# Mutating a minibinder against a pyrrolo-quinoline quinone repeat protein

The target was a pyrrolo-quinoline quinone repeat domain-containing protein from Actinomycetes.

Target sequence: MAWAPDGTRVAGGTWEAEVLVWDPRTGELLQELIHSDQPTVQQAGFMEVVEFSPDGGHLLSGHETGSLVIWDAAGNATLRLELPDFLAGAGWSLDGGHVWAVTHDDQLLLFDVATGARTTLRRPQQFDLPDFQASAGWSLDGNHVWALTQDSQLLLFDAATGARTTLRRSRP

Starting minibinder: MLYVAALDKDGRRKKIFIPDSEDLSVLKEKLQEGEEPAPVVAYDGKNEIIVKRKIDNGITVEEVADEVIEKYKEKLAQ

Here is the predicted structure of the unmutated complex.
Amino acid sequence: MAWAPDGTRVAGGTWEAEVLVWDPRTGELLQELIHSDQPTVQQAGFMEVVEFSPDGGHLLSGHETGSLVIWDAAGNATLRLELPDFLAGAGWSLDGGHVWAVTHDDQLLLFDVATGARTTLRRPQQFDLPDFQASAGWSLDGNHVWALTQDSQLLLFDAATGARTTLRRSRP
Amino acid sequence: MLYVAALDKDGRRKKIFIPDSEDLSVLKEKLQEGEEPAPVVAYDGKNEIIVKRKIDNGITVEEVADEVIEKYKEKLAQ
């Protein structure tokens, strides 16, 4: 469940791959968005991500299969993105111009919101970890993406170049 | 890799990843841990759904697990 920055909307995902948006003051259901673009196929599984953009004008939904959708305020899907593996986490850059995403196999990807262009900051890793413990985020200076890997390495990537610095040792 | 997602009757998430290096038979044990699941979905290693079921009076956890294992093995053989 996620709150819009101005506190006027709250959103959550369902097992049926729906994104529901409410007015938290009144409890009124404002939108019912269908994540899948396949209207005859009943989807199932976790909506891993539901997040408002920093300015509140857009909504990001991410299904565990790696399907991401960006919605405008009217509820239209403006961008559909596909990850190369199961979704572990995703979110917005601080200025709303990018979406970062982490996969179950520890890939880190950056998507330009205006074009959908994908940049792969981290390639798949060779370890069999049983759960989704990877996380990532955008630095406060707006110039880096950080990632905590499943083997407890903290990585820092230059957002423009993809140059990587490892800040912690791996734990075998 | 086999991935199986389920909700238990209390709405808690079950996420089961079985690497190809492990025996698929562990799926039954993992699905039976804790509260019994209700909706179940399974994916192959290309993130495609291979099984979608609801566990209830007509379908058991063991039957769903057996179906998932069978379907996943069929996908690996392709």

All structures and binding changes described here were predicted by computation rather than measured.

## Design 1: P39K

P39K, in the binder's third strand, improved predicted binding and was kept. Lysine lay against target W15, as proline had, but the binder shifted. Its R13 gained a salt bridge to target E64, its F17 reached target F86, and some other contacts lapsed. The benefit may have come from this repositioning, since position 39 found no new partner.

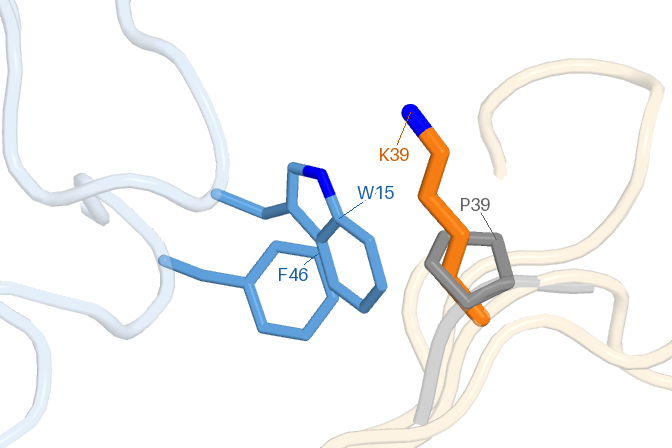
P39K near target W15 and F46, with the old binder overlaid on the new pose (old side chain gray, new orange, target residues blue). The close-ups each come from a single predicted structure, whose polar contacts are dashed; only those that persist from model to model count as bonds in the text.

## Design 2: N47K, E48N and I49L

Three mutations in a binder loop, N47K, E48N and I49L, together improved predicted binding and were carried forward. N47 had only grazed the target, whereas K47 hydrogen-bonded to the backbone of target T65, L83 and D85 and rested against F86. Neighboring binder K46 gave up its bonds to that region. Binder N48 made no lasting contact, and L49 still touched target A44. This design alone could not apportion the credit.

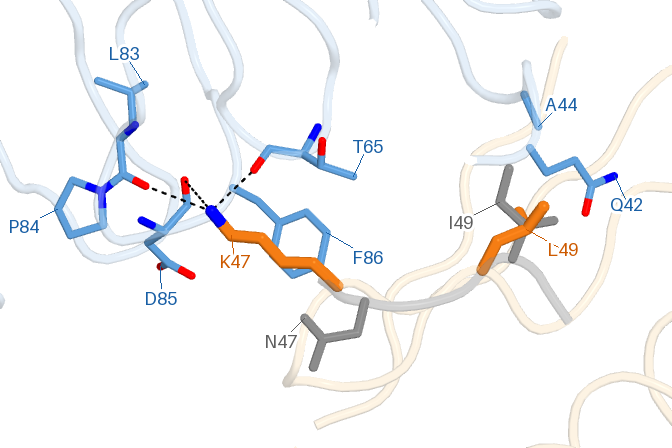
N47K and I49L with target A44, T65, L83, D85 and F86.

## Design 3: R13N

Predicted binding was reduced by R13N, in the binder's second strand. Arginine had lain against target F46, hydrogen-bonded to the M47 backbone and formed a salt bridge with target E48. The short, neutral asparagine only brushed E48, suggesting that reach, charge or both mattered.

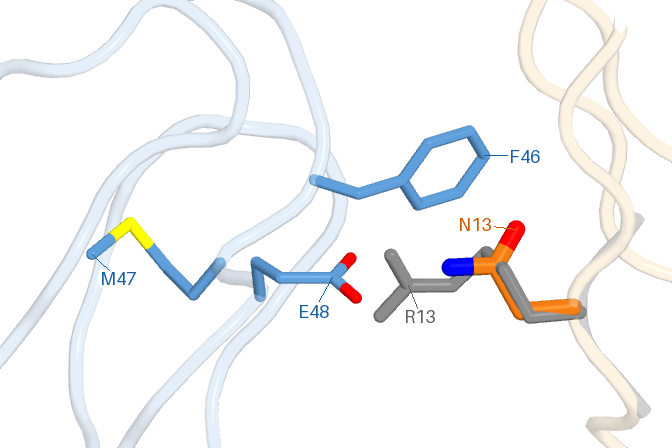
R13N beside target F46, M47 and E48.

## Design 4: K52Q

K52Q, in the binder's fourth strand, reduced predicted binding. Lysine had touched target W15 and A44 and paired with the acidic E16. Glutamine kept only the A44 contact, so the lost charge pair and W15 packing were likely causes.

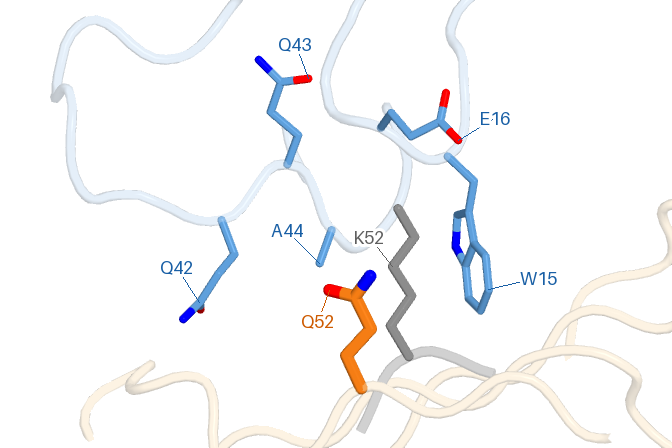
K52Q with target W15, E16 and A44.

## Design 5: Y3M

With Y3M in the binder's first strand, predicted binding was essentially unchanged, and Y3 was retained. Methionine preserved the contact with target F86 but lost tyrosine's hydrogen bond to target E64. That bond appeared dispensable.

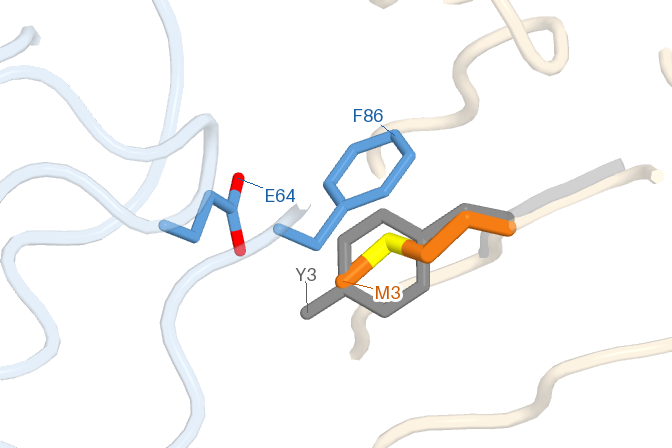
Y3M next to target E64 and F86.

## Design 6: V68I

V68I, in the binder's second helix, left predicted binding about the same and was not kept. Neither side chain made sustained contact with the target, so the extra carbon probably had little to act on.

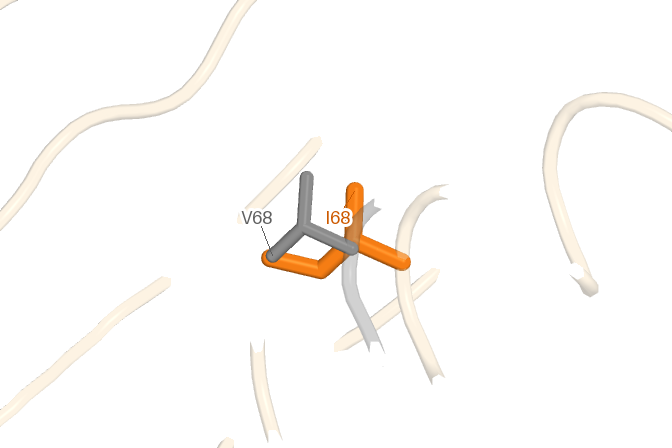
V68I, with no target residue near enough to draw.

## Design 7: R13K, S21L and K47L

Combining R13K with the binder loop mutations S21L and K47L reduced predicted binding. K13 formed salt bridges with target E48 and E64 but lost the bond to the M47 backbone, while L21 did not engage the target. L47 kept only its contact with target F86, as a hydrocarbon side chain cannot form hydrogen bonds. That loss was a plausible contributor, though it was not isolated.

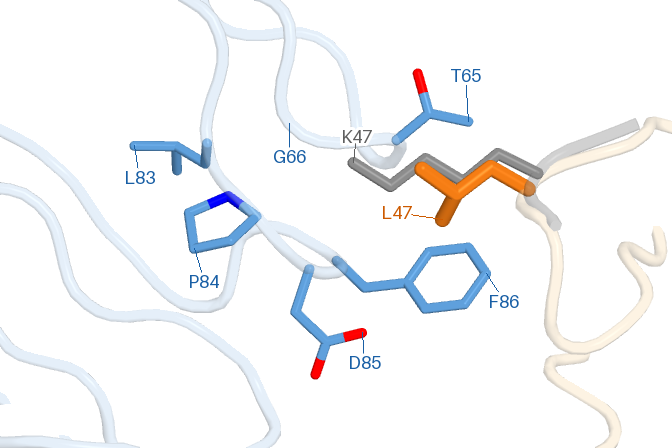
K47L among target T65, L83, D85 and F86.

## Design 8: Y3L, K39F and V40F

The binder strand mutations Y3L, K39F and V40F together reduced predicted binding sharply. L3 still touched target F86 but no longer bonded to target E64. F39 stayed against target W15, and F40 had no persistent target contact. Binder K54 also slipped off W15. The contacts did not single out a cause.

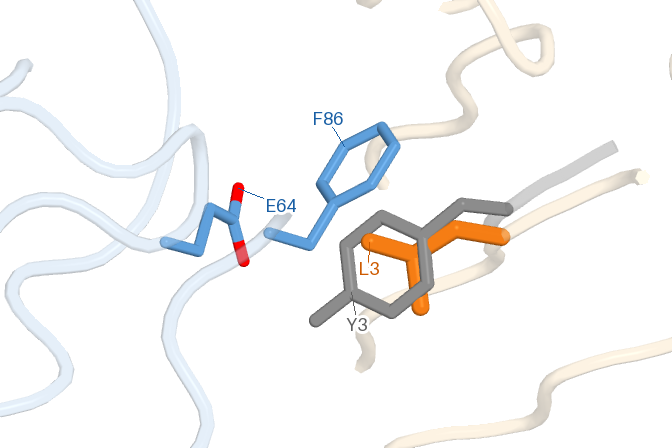
Y3L with target E64 and F86.

## Design 9: Y43N

Y43N, in the binder's third strand, greatly reduced predicted binding. Tyrosine had hydrogen-bonded to target E64 while nestling against E64, T65 and F86. The variant could not be placed reliably, so its contacts were unknown. Asparagine may have been too small to fill the same role.

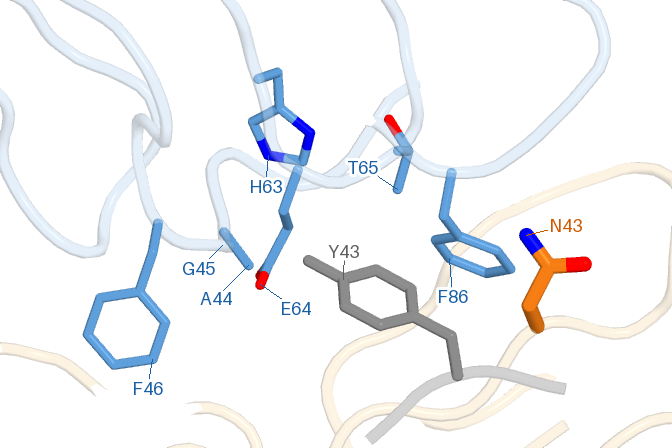
Y43N overlaid on the earlier pose, near target E64, T65 and F86.

## Design 10: K39F

Made alone, the binder mutation K39F reduced predicted binding. Phenylalanine kept lysine's contact with target W15 and added target F46, so the contacts did not explain the decline. An aromatic patch on a target does not necessarily reward another ring.

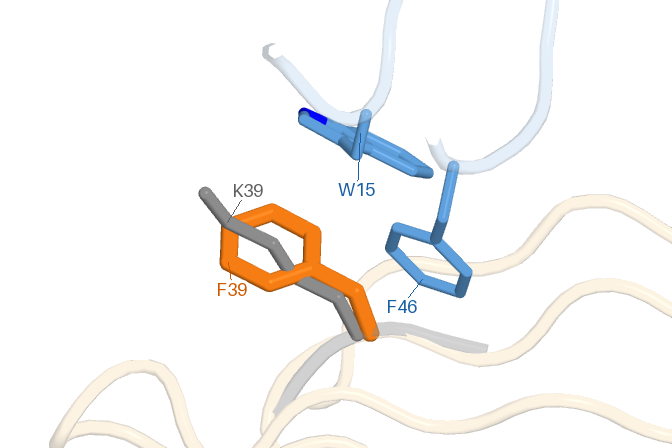
K39F beside target W15 and F46.

## Design 11: V41R

A large reduction in predicted binding followed V41R, in the binder's third strand. Valine had sat against target W15 and F46. Arginine bonded to the W15 backbone and reached target A44 and G45, but left F46. Binder K52 and K54 lost W15, and binder L49 lost A44. A long, charged side chain probably disrupted this nonpolar site.

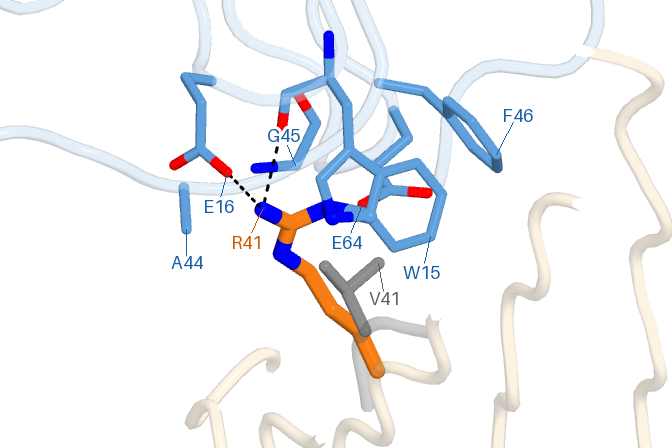
V41R among target W15, A44, G45 and F46.

## Design 12: Y43L

Y43L in the binder strongly reduced predicted binding. Leucine still touched target F86 but lost target T65 and the hydrogen bond to E64. Taken with Y43N, this suggested that the site needed tyrosine's combination of a broad ring and a polar tip.

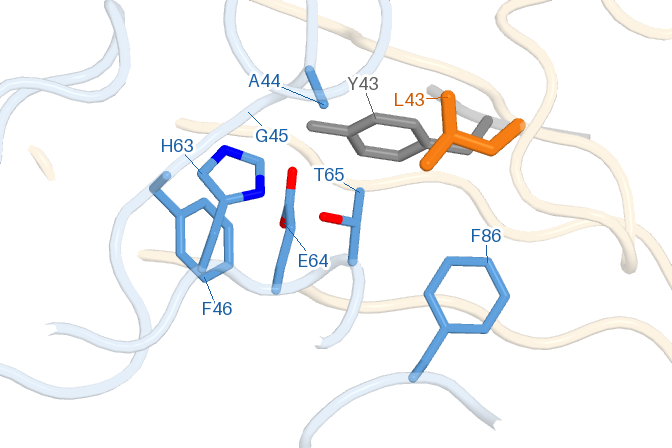
Y43L with target E64, T65 and F86.

## Design 13: K39Q

When the binder carried K39Q, predicted binding was reduced. Glutamine stayed against target W15 and even hydrogen-bonded to it. Both neutral replacements tried here fell short of lysine, hinting that positive charge helped, although K39 showed no salt bridge.

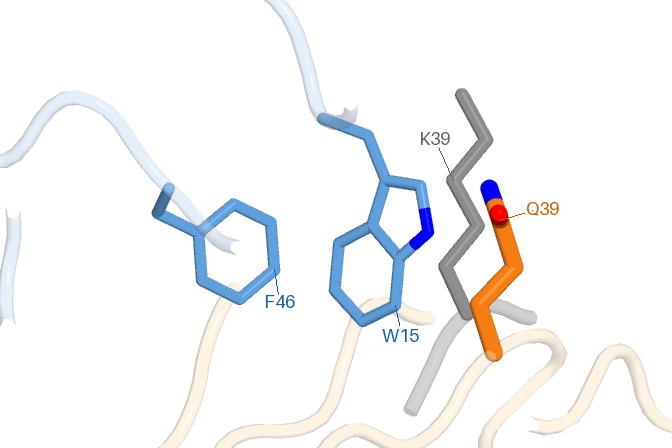
K39Q near target W15 and F46.

## Design 14: R13I

The binder mutation R13I reduced predicted binding. Isoleucine preserved the contact with target F46 but lost the polar bonds to target M47 and E48. Nonpolar contact alone apparently could not replace arginine's charged tip.

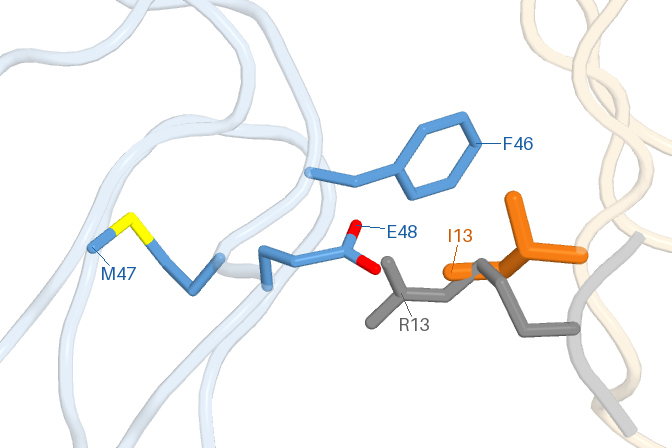
R13I with target F46, M47 and E48.

## Design 15: K47I

K47I, in the binder loop, reduced predicted binding steeply. No dependable binding arrangement emerged, so the new contacts could not be read. Isoleucine lacks the amino group that lets lysine bond to the backbone of target T65, L83 and D85, which was a likely reason.

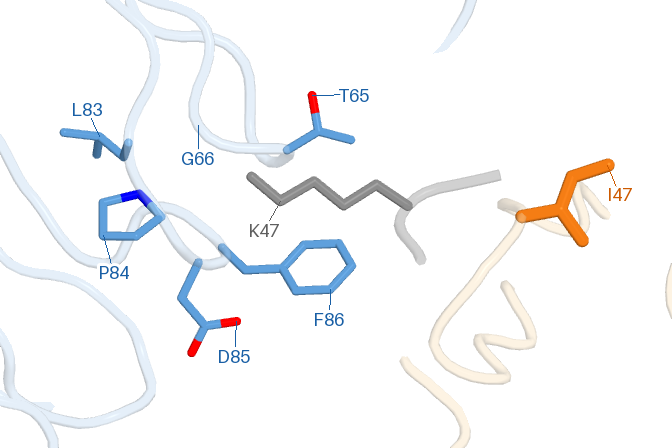
K47I overlaid on the earlier pose, beside target T65, L83, D85 and F86.

## Design 16: K47N

K47N restored the binder's starting residue, and predicted binding was greatly reduced. Asparagine bonded to the backbone of target T65 but not to L83 or D85, probably for lack of reach. Because binder N48 and L49 remained, this reversal isolated K47 as an important part of the predicted gain in design 2.

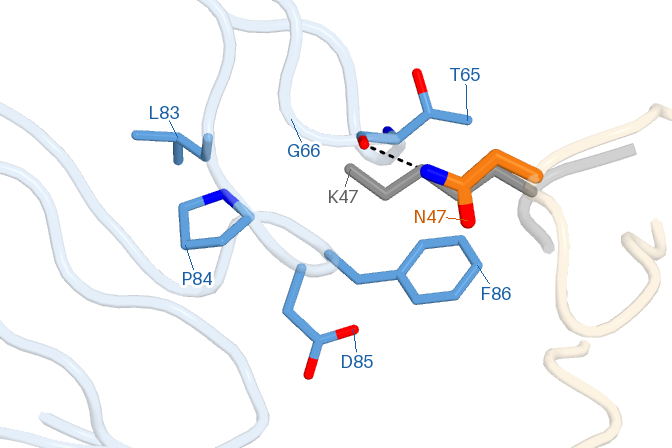
K47N with target T65, L83, D85 and F86.

## Design 17: S21R

Predicted binding was effectively unchanged by S21R, in a binder loop, and the mutation was dropped. Serine had only skimmed target D128, while arginine formed a salt bridge with it. Charge pairs at an interface's edge compete with water, which may explain the lack of benefit.

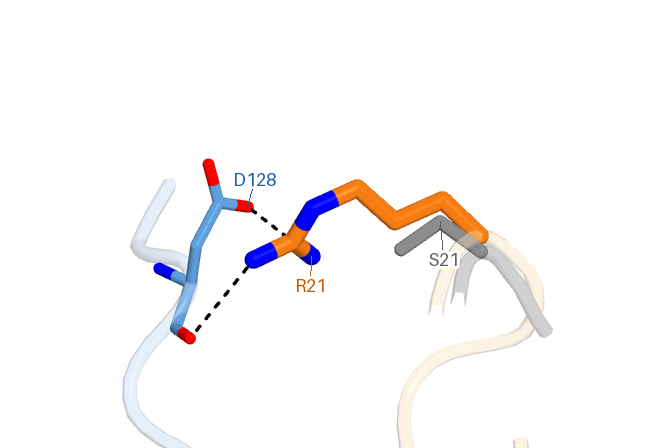
S21R beside target D128.

## Design 18: A5S

A5S, in the binder's first strand, improved predicted binding over the best design so far, still design 2, and was kept. Serine retained alanine's contact with target F46 and added a hydrogen bond to target E64, probably helping to satisfy that carboxylate with little added bulk. Binder K15 lost its bond to target Q133, suggesting that this bond was not essential.

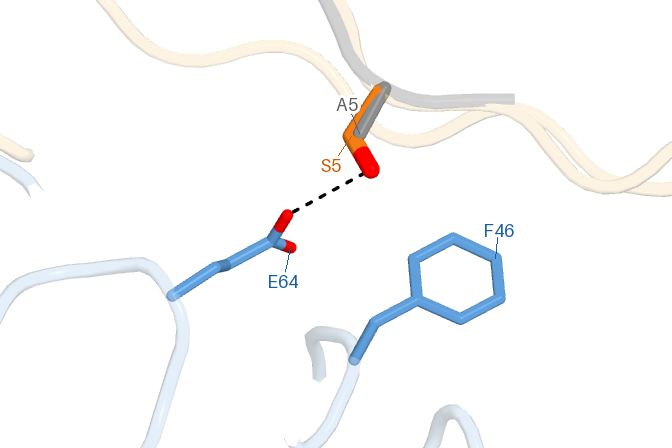
A5S with target F46 and E64.

## The final design

Design 18 was the best overall. It carried A5S, P39K, N47K, E48N and I49L, its interface was modelled with confidence, and its predicted binding was greatly improved over the start.

Final sequence: MLYVSALDKDGRRKKIFIPDSEDLSVLKEKLQEGEEPAKVVAYDGKKNLIVKRKIDNGITVEEVADEVIEKYKEKLAQ

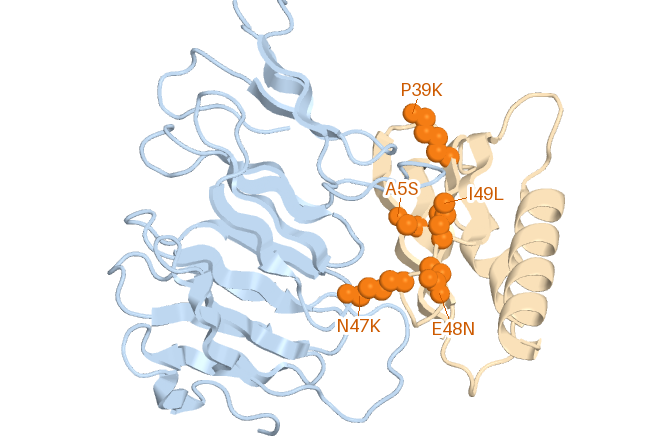
The final complex, with the target pale blue, the binder pale orange and the mutated side chains as orange spheres.

## What this target wants from a binder

The predictions depended most clearly on three binder positions. They favored a compact, nonpolar valine at 41 against target W15 and F46, a tyrosine at 43 spanning target E64 and F86, and a lysine at 47 reaching the backbone of target T65 and L83.

Around these, they favored arginine at binder position 13 for target E48, lysine at 52 for target E16, lysine at 39 beside target W15, and a small hydrogen-bond donor, serine, at 5 for target E64.

The predictions argued against arginine at binder position 41, smaller residues at 43, and removing the positive charge at 13, 39, 47 or 52. The single mutations at 3, 21 and 68 made little difference. Extra contacts were not enough in themselves: a new aromatic contact or hydrogen bond at 39 and a peripheral salt bridge at 21 all failed to improve predicted binding.